# Fitting a two-helix minibinder to a Bacillus DUF5348 protein

A glutamine on a strand of the target, a DUF5348 domain-containing protein from Bacillus, forms hydrogen bonds with both helices of our 64-residue starting binder. From there the site extends across loops to a target helix bearing tyrosines and charged side chains.

Target sequence: MDFKRSLEPMDLEVLHKEMHLLKNKIKKIISKTGYACDNVCYNANDLDEKFIMSQYYYMLTELEKMYHRLEYVSKDVVEEGYISHNKDKRYALQSGRYLTTGSQCEILYKNEETESVYWIYTIIQHNGQDYYAEELGKEVSIDGMKVRIRG

Starting binder: MEDEMLRELERELRRSKERIEDNLGFLRERAEEDGIPPDEQEVEYLRMEVRRFIRLAKAIEAMR

Predicted structure:
Amino acid sequence: MDFKRSLEPMDLEVLHKEMHLLKNKIKKIISKTGYACDNVCYNANDLDEKFIMSQYYYMLTELEKMYHRLEYVSKDVVEEGYISHNKDKRYALQSGRYLTTGSQCEILYKNEETESVYWIYTIIQHNGQDYYAEELGKEVSIDGMKVRIRG
Amino acid sequence: MEDEMLRELERELRRSKERIEDNLGFLRERAEEDGIPPDEQEVEYLRMEVRRFIRLAKAIEAMR
């Protein structure tokens, strides 16, 4: 099979640049469509326009999530450590920085079956009883996990 | 096929509602019990989640 030309691999730095441009375009779209898309004119009695807008409402939700994730990963790691549930009902790093509702962080996850270890991006939430990581789910305690934050 | 997407959007709407209620409820309790008001990051996250909730509700309405 000799018709396959070797594609020149994209350097990660080039991909960083492309993702930065994408992030900026997403920000502009979110800004121009207004708060929760209230600045978009369409004919709600037109079935085709209704369908397209239903897709765009959903896609814009995903784009805003992507924007915040891109914003986070573009920053440098500024602290890494183990967290524990303290008496103030919060998880804190050694510096006194704490994780709360909406905190973006990475949790070091170990897959017990494969023994793979990798950082998982997540957003901290509160379920009324304890903080949890969105990507790990409400049922997984984050107490004692290794985390890092970017800033 | 549209019915499956609508069910998924409704599930996402319910989860978004839960996140808003649970986080806001906890932040209210913390303010009342410990005197610690929500900070700017916590408020901004809730604003983002409310935007998500509204967009999902609009997507569902536009599919019906």

All structures and binding outcomes here are computer predictions, not measurements. Each trial alters the incumbent, the best design so far, and is compared with it. Changes are always to the binder, and because they come in groups, explanations are inferences.

## 1. What do Asp39 to Ala, Arg55 to Tyr and Lys58 to Leu do?

Result: Predicted affinity decreases, and the starting design remains the incumbent.

On the second helix, Tyr55 hydrogen-bonds to the target backbone at Gly34, Tyr35 and Cys37 but gives up arginine's salt bridge with Glu64. Leu58 still rests on target Tyr57, yet cannot replace lysine's hydrogen bond to the Ala36 backbone. The new bonds apparently fail to cover the costs. Loop position 39 hardly meets the target.

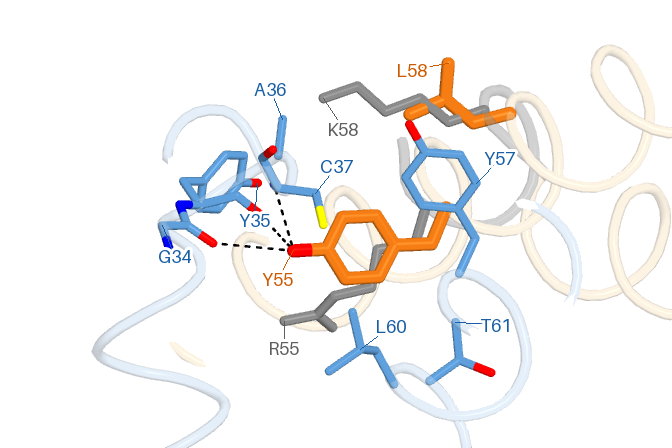
Arg55 to Tyr and Lys58 to Leu near target Tyr35, Ala36 and Tyr57, with old side chains gray, new ones orange and target residues blue. These views use one predicted model apiece and draw its polar contacts as dashes; some don't hold up in repeat predictions, and the text doesn't count them.

## 2. How about Leu9 to Lys, Arg30 to Val and Tyr45 to Gln?

Result: This variant scores far below the incumbent.

It cannot be placed reliably on the target, so only the old contacts are known. Leu9 lies against target Tyr58, while Tyr45 covers Thr101, Gly102, Ile123 and Gln125. Making both more polar may sacrifice too much packing, even with Arg30's positive charge gone from beside target Arg90.

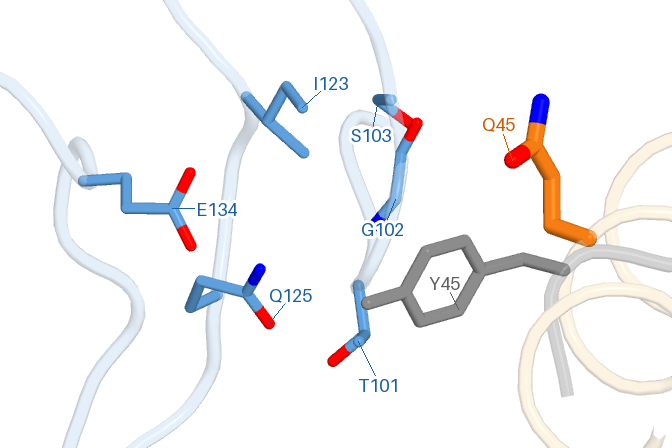
Tyr45 to Gln, with target Thr101, Gly102, Ile123 and Gln125.

## 3. What follows from Phe26 to Ile, Arg30 to Phe and Asp39 to Asn?

Result: Predicted binding is reduced.

On the first helix, Phe26 spans target His126 and Tyr131, whereas isoleucine reaches only His126. Phe30 replaces a like-charge pairing with packing against target Arg90, and position 39 stays marginal. The lost ring contact is a plausible cost.

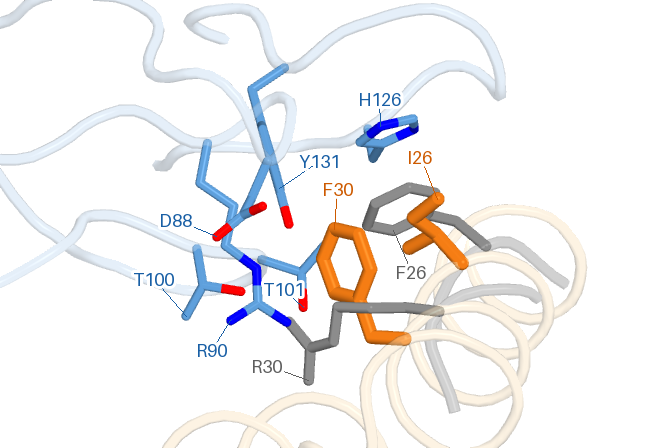
Phe26 to Ile and Arg30 to Phe, with target Arg90, His126 and Tyr131.

## 4. What happens with Asn23 to Leu and Asp39 to Ser?

Result: Predicted affinity decreases sharply.

Asn23, on the first helix, hydrogen-bonds to target Thr101, Gln125 and the backbone of His126. Leucine is similar in size but has no polar group, and it merely leans on Thr101. With position 39 so peripheral, the lost network is the likelier cause.

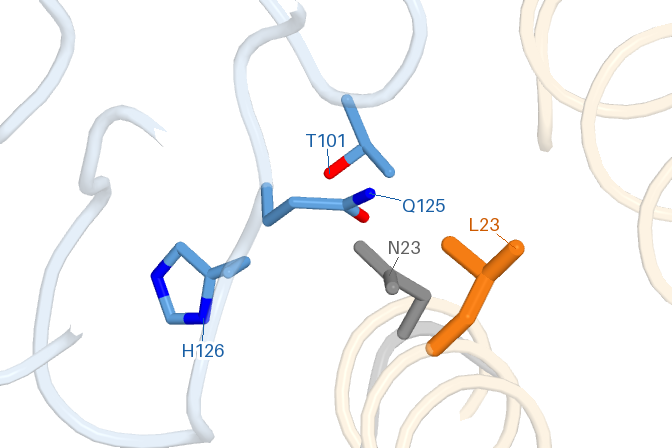
Asn23 to Leu, with target Thr101, Gln125 and His126.

## 5. What about Asn23 to Thr, Arg52 to Ser and Arg55 to Tyr?

Result: The combination is predicted to weaken binding greatly.

Thr23 only grazes target Thr101 and Gln125, so even a polar replacement misses asparagine's bonds, probably for lack of reach. Ser52 removes a positive charge near target Lys65 but almost loses Thr61. Tyr55 packs broadly, without arginine's bridge to target Glu64.

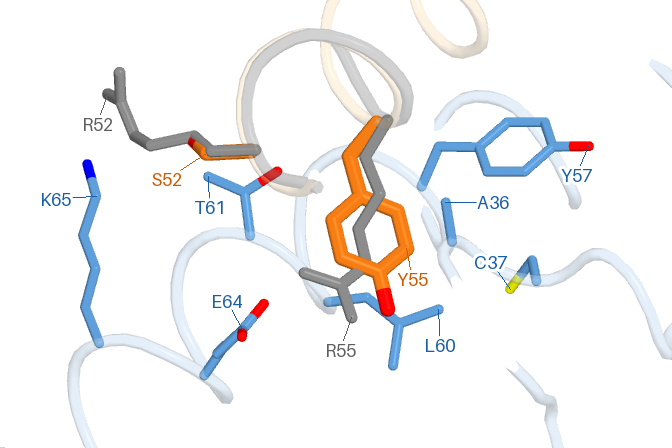
Arg52 to Ser and Arg55 to Tyr, with target Tyr57, Thr61, Glu64 and Lys65.

## 6. Where do Arg30 to Lys and Glu61 to Gly lead?

Result: The pair scores well below the incumbent, a large drop.

No dependable bound arrangement emerges, and the old contacts do not explain why: Arg30 sits near target Arg90, and Glu61 only brushes Lys50. Glycine might loosen the end of the second helix.

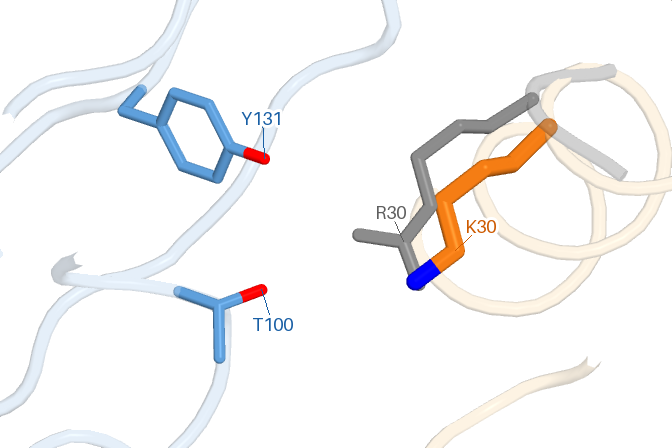
Arg30 to Lys, with target Thr100 and Tyr131.

## 7. What is the effect of Phe26 to Arg and Tyr45 to Phe?

Result: Predicted affinity decreases.

Phe45 preserves tyrosine's packing but lacks the hydroxyl that bonds to target Gln125. Arg26 keeps target His126 and loses Tyr131. Either loss could matter.

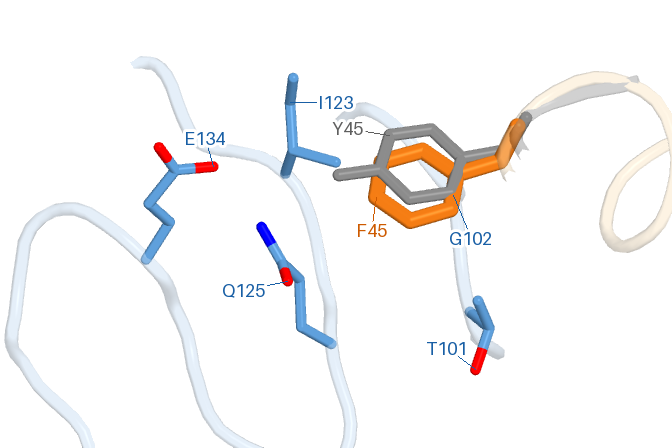
Tyr45 to Phe, with target Thr101, Gly102, Ile123 and Gln125.

## 8. How do Glu18 to Gly, Arg52 to Glu and Leu56 to Ile fare?

Result: Together they score below the incumbent.

Glu52 turns a like-charge pairing with target Lys65 into a salt bridge. However, Gly18 forfeits the bridge to target Lys138, Ile56 slips off Tyr58, and binder Asn23 loses its bond to Thr101. Glycine and branched isoleucine also suit helices less well than the residues they replace.

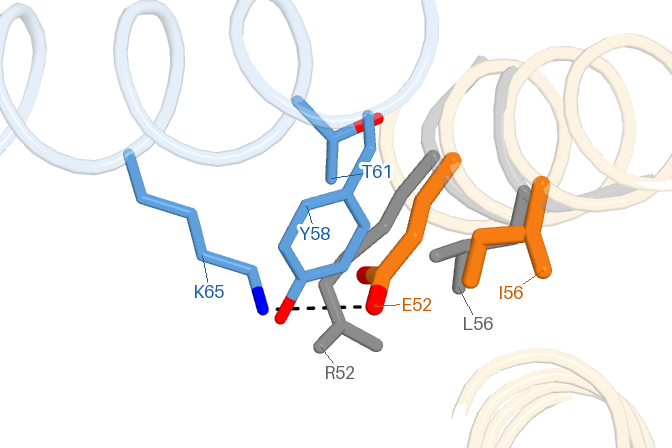
Arg52 to Glu and Leu56 to Ile, with target Tyr58, Thr61 and Lys65.

## 9. What comes of Arg55 to Leu and Ala62 to Leu?

Result: Predicted affinity increases, and this design becomes the incumbent.

Leu55 nestles among target Ala36, Tyr57, Leu60 and Thr61, a largely nonpolar patch. Leu62 extends alanine's contact with target Ser54 to Met53 and Tyr57. Binder Arg47 and Arg51 also gain backbone hydrogen bonds with target Tyr35.

The Glu64 bridge from position 55 is evidently dispensable here, so its loss alone is a poor explanation for the Tyr55 variants. Leucine may fit better, or the accompanying changes may decide the matter.

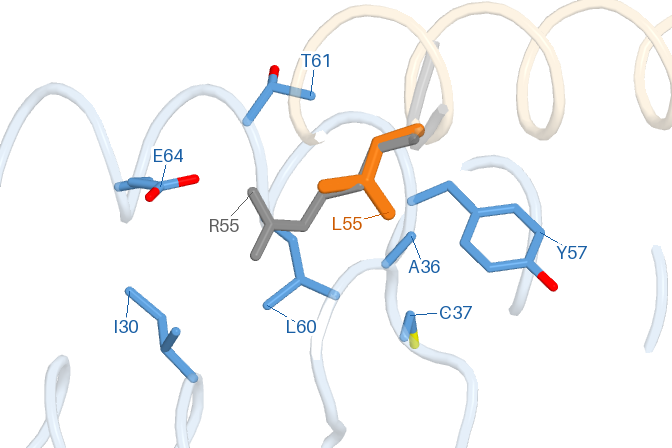
Arg55 to Leu, with target Ala36, Tyr57, Leu60 and Thr61.

## 10. What happens with Glu8 to Leu, Met48 to Arg and Ile54 to Lys?

Result: Predicted binding is improved, and all three changes carry forward.

Methionine at 48 packs against target Glu64 and His68; arginine keeps the His68 contact and adds a hydrogen bond to it. Lys54 lies along target Tyr35 as well as Ala36, and Leu8 just reaches Tyr58. These gains seem to outweigh binder Arg15's lost links to target Tyr132 and Glu134.

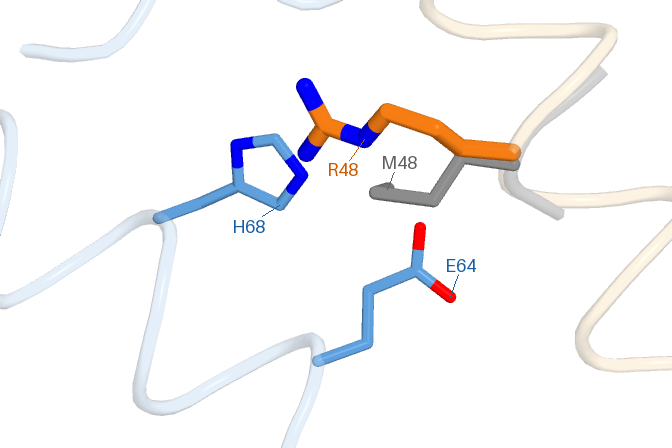
Met48 to Arg, with target Glu64 and His68.

## 11. What do Lys54 to Glu and Ala59 to Pro do?

Result: They are predicted to weaken binding.

Glu54 gains a hydrogen bond to target Tyr35 but leaves Ala36, and binder Arg47 and Arg51 lose their backbone bonds with Tyr35. Pro59 touches target Ser54 and Tyr57 just as alanine does, but lacks the backbone NH a helix needs and may distort it.

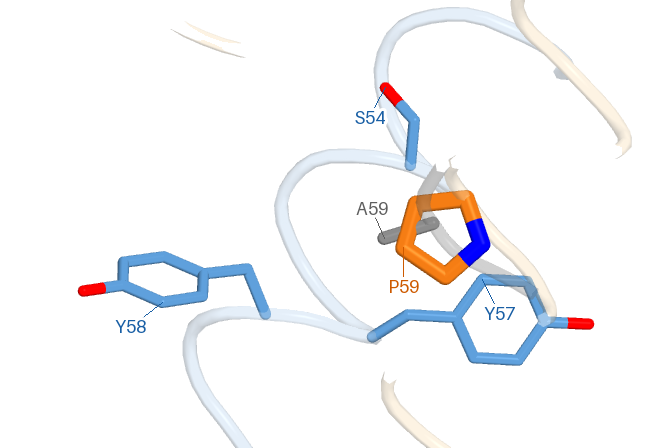
Ala59 to Pro, with target Ser54, Tyr57 and Tyr58.

## 12. How about Glu18 to Leu, Arg47 to Glu and Leu62 to Phe?

Result: Predicted affinity falls.

Leu18 cannot bridge to target Lys138, and Glu47 lets go of Tyr35. Phe62 keeps target Tyr42 and Lys50 but loses leucine's contacts with Met53, Ser54 and Tyr57, suggesting that a flat ring fits this spot less well.

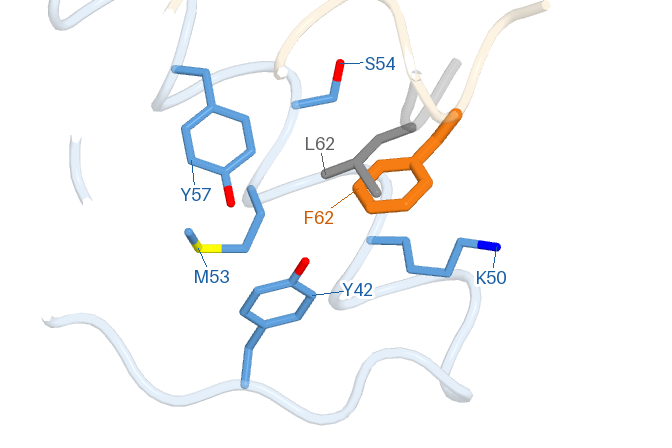
Leu62 to Phe, with target Tyr42, Lys50, Met53, Ser54 and Tyr57.

## 13. What follows from Met5 to Phe, Phe26 to His and Arg52 to Thr?

Result: The variant scores above the incumbent and takes its place.

Where methionine only skims target Tyr58, Phe5 settles against Ser54, Gln55 and Tyr58, and binder Leu8 now packs on Tyr58 too. His26 keeps a ring against target His126 and Tyr131 while hydrogen-bonding to both. Thr52 retains packing on target Thr61 and removes the charge near Lys65, at the price of arginine's hydrogen bond to Thr61 and bridge to Glu62.

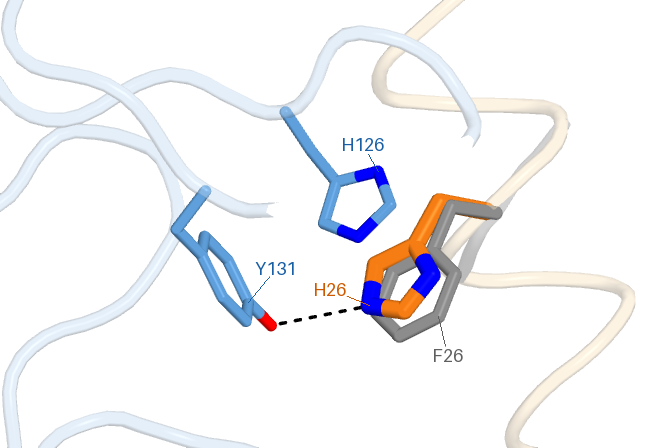
Phe26 to His, with target His126 and Tyr131.

## 14. Where do Tyr45 to Asp, Arg51 to Lys and Lys58 to Pro lead?

Result: Predicted binding is greatly reduced.

Asp45 still bonds to target Gln125 but no longer packs on it or Ile123, so the hydrogen bond alone appears insufficient. Lys51 keeps the bridge to target Glu64 and loses the backbone bond with Tyr35. Pro58 drops lysine's links to target Ala36 and Asp38 and may bend the helix.

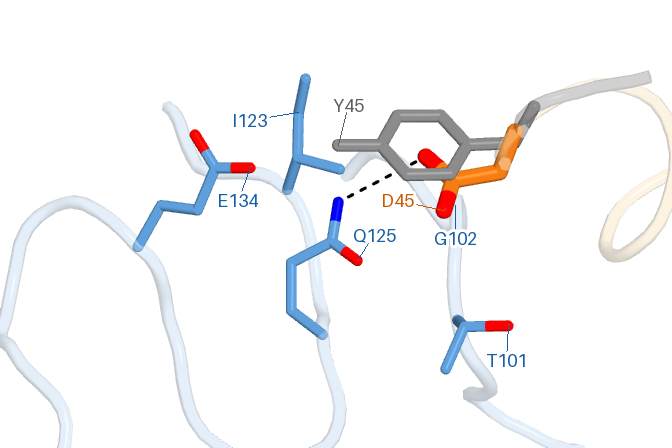
Tyr45 to Asp, with target Thr101, Gly102, Ile123 and Gln125.

## 15. What is the effect of Leu9 to Phe, Ile36 to Val and Arg48 to Leu?

Result: This set scores below the incumbent.

Leu48 touches target His68 without arginine's hydrogen bond. Phe9 meets target Tyr58 as leucine does, but binder Phe5 loses its packing, perhaps crowded out by the new ring. In the loop, Val36 gives up only a faint contact with target Arg90.

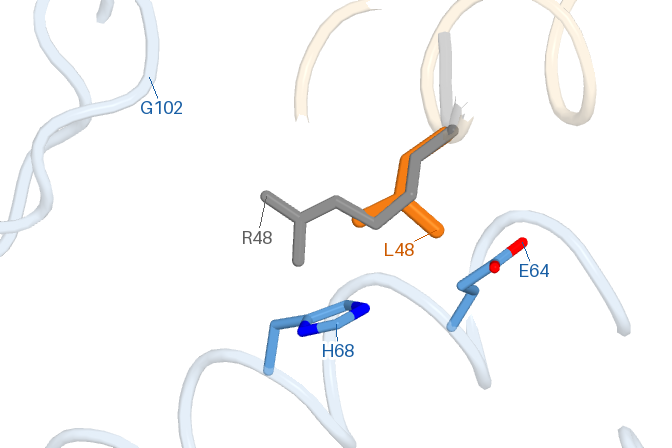
Arg48 to Leu, with target Glu64, His68 and Gly102.

## 16. How do His26 to Leu, Ile36 to Lys and Tyr45 to Ile fare?

Result: Predicted affinity decreases.

Leu26 loses histidine's hydrogen bonds and its contact with target Tyr131. Ile45 covers target Thr101 and Gly102 but falls short of Ile123 and Gln125, and binder Asn23 detaches from Thr101. Lys36 finds no lasting partner. Nonpolar bulk seems a poor substitute for these polar rings.

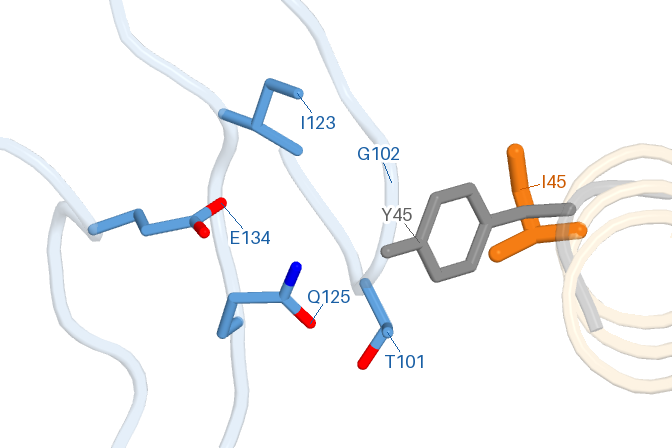
Tyr45 to Ile, with target Thr101, Gly102, Ile123 and Gln125.

## 17. What comes of Asp22 to Ser and Asn23 to Tyr?

Result: The pair is predicted to weaken binding, so the incumbent stays.

Ser22 bonds to the target backbone at His126 and Gly128, in exchange for aspartate's Asn127 contact and Lys138 bridge. Tyr23 only packs on target Thr101. Like leucine and threonine, it fails to reproduce asparagine's hydrogen bonds.

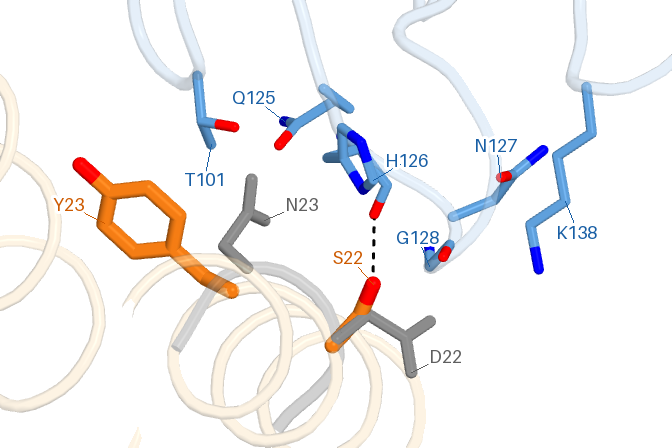
Asp22 to Ser and Asn23 to Tyr, with target Thr101, Gln125, His126, Gly128 and Lys138.

## What this target wants

The best design comes from trial 13 and includes the changes from trials 9 and 10. Its predicted binding is far better than the start's, and its interface is modelled with confidence.

Final binder: MEDEFLRLLERELRRSKERIEDNLGHLRERAEEDGIPPDEQEVEYLRREVRTFKLLAKAIELMR

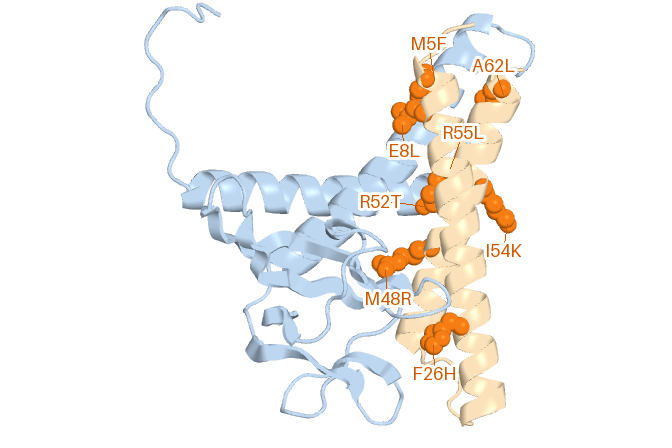
The final complex, with the target pale blue, the binder pale orange and side chains that differ from the start as orange spheres.

Around target Gln125, the predictions favor side chains that both pack and hydrogen-bond: binder Asn23, Tyr45 and, against target His126 and Tyr131, His26. Acidic binder residues at 18 and 22 complement target Lys138.

Along the target helix, they favor nonpolar packing, with binder Phe5, Leu8 and Leu9 around Tyr58, Leu55 and Leu62 around Tyr57, and a compact Thr52 on Thr61. Long basic side chains suit the neighboring sites: binder Arg48 at target His68, Arg51 at Glu64, and Arg47, Lys54 and Lys58 along the loop from Tyr35 to Asp38.

The predictions argue against replacing binder Asn23 or Tyr45, giving up target Tyr131 at position 26, adding bulky rings at 9, 55 or 62, and putting glycine or proline into the helices. No change is tested alone, so each preference rests on the combinations tried.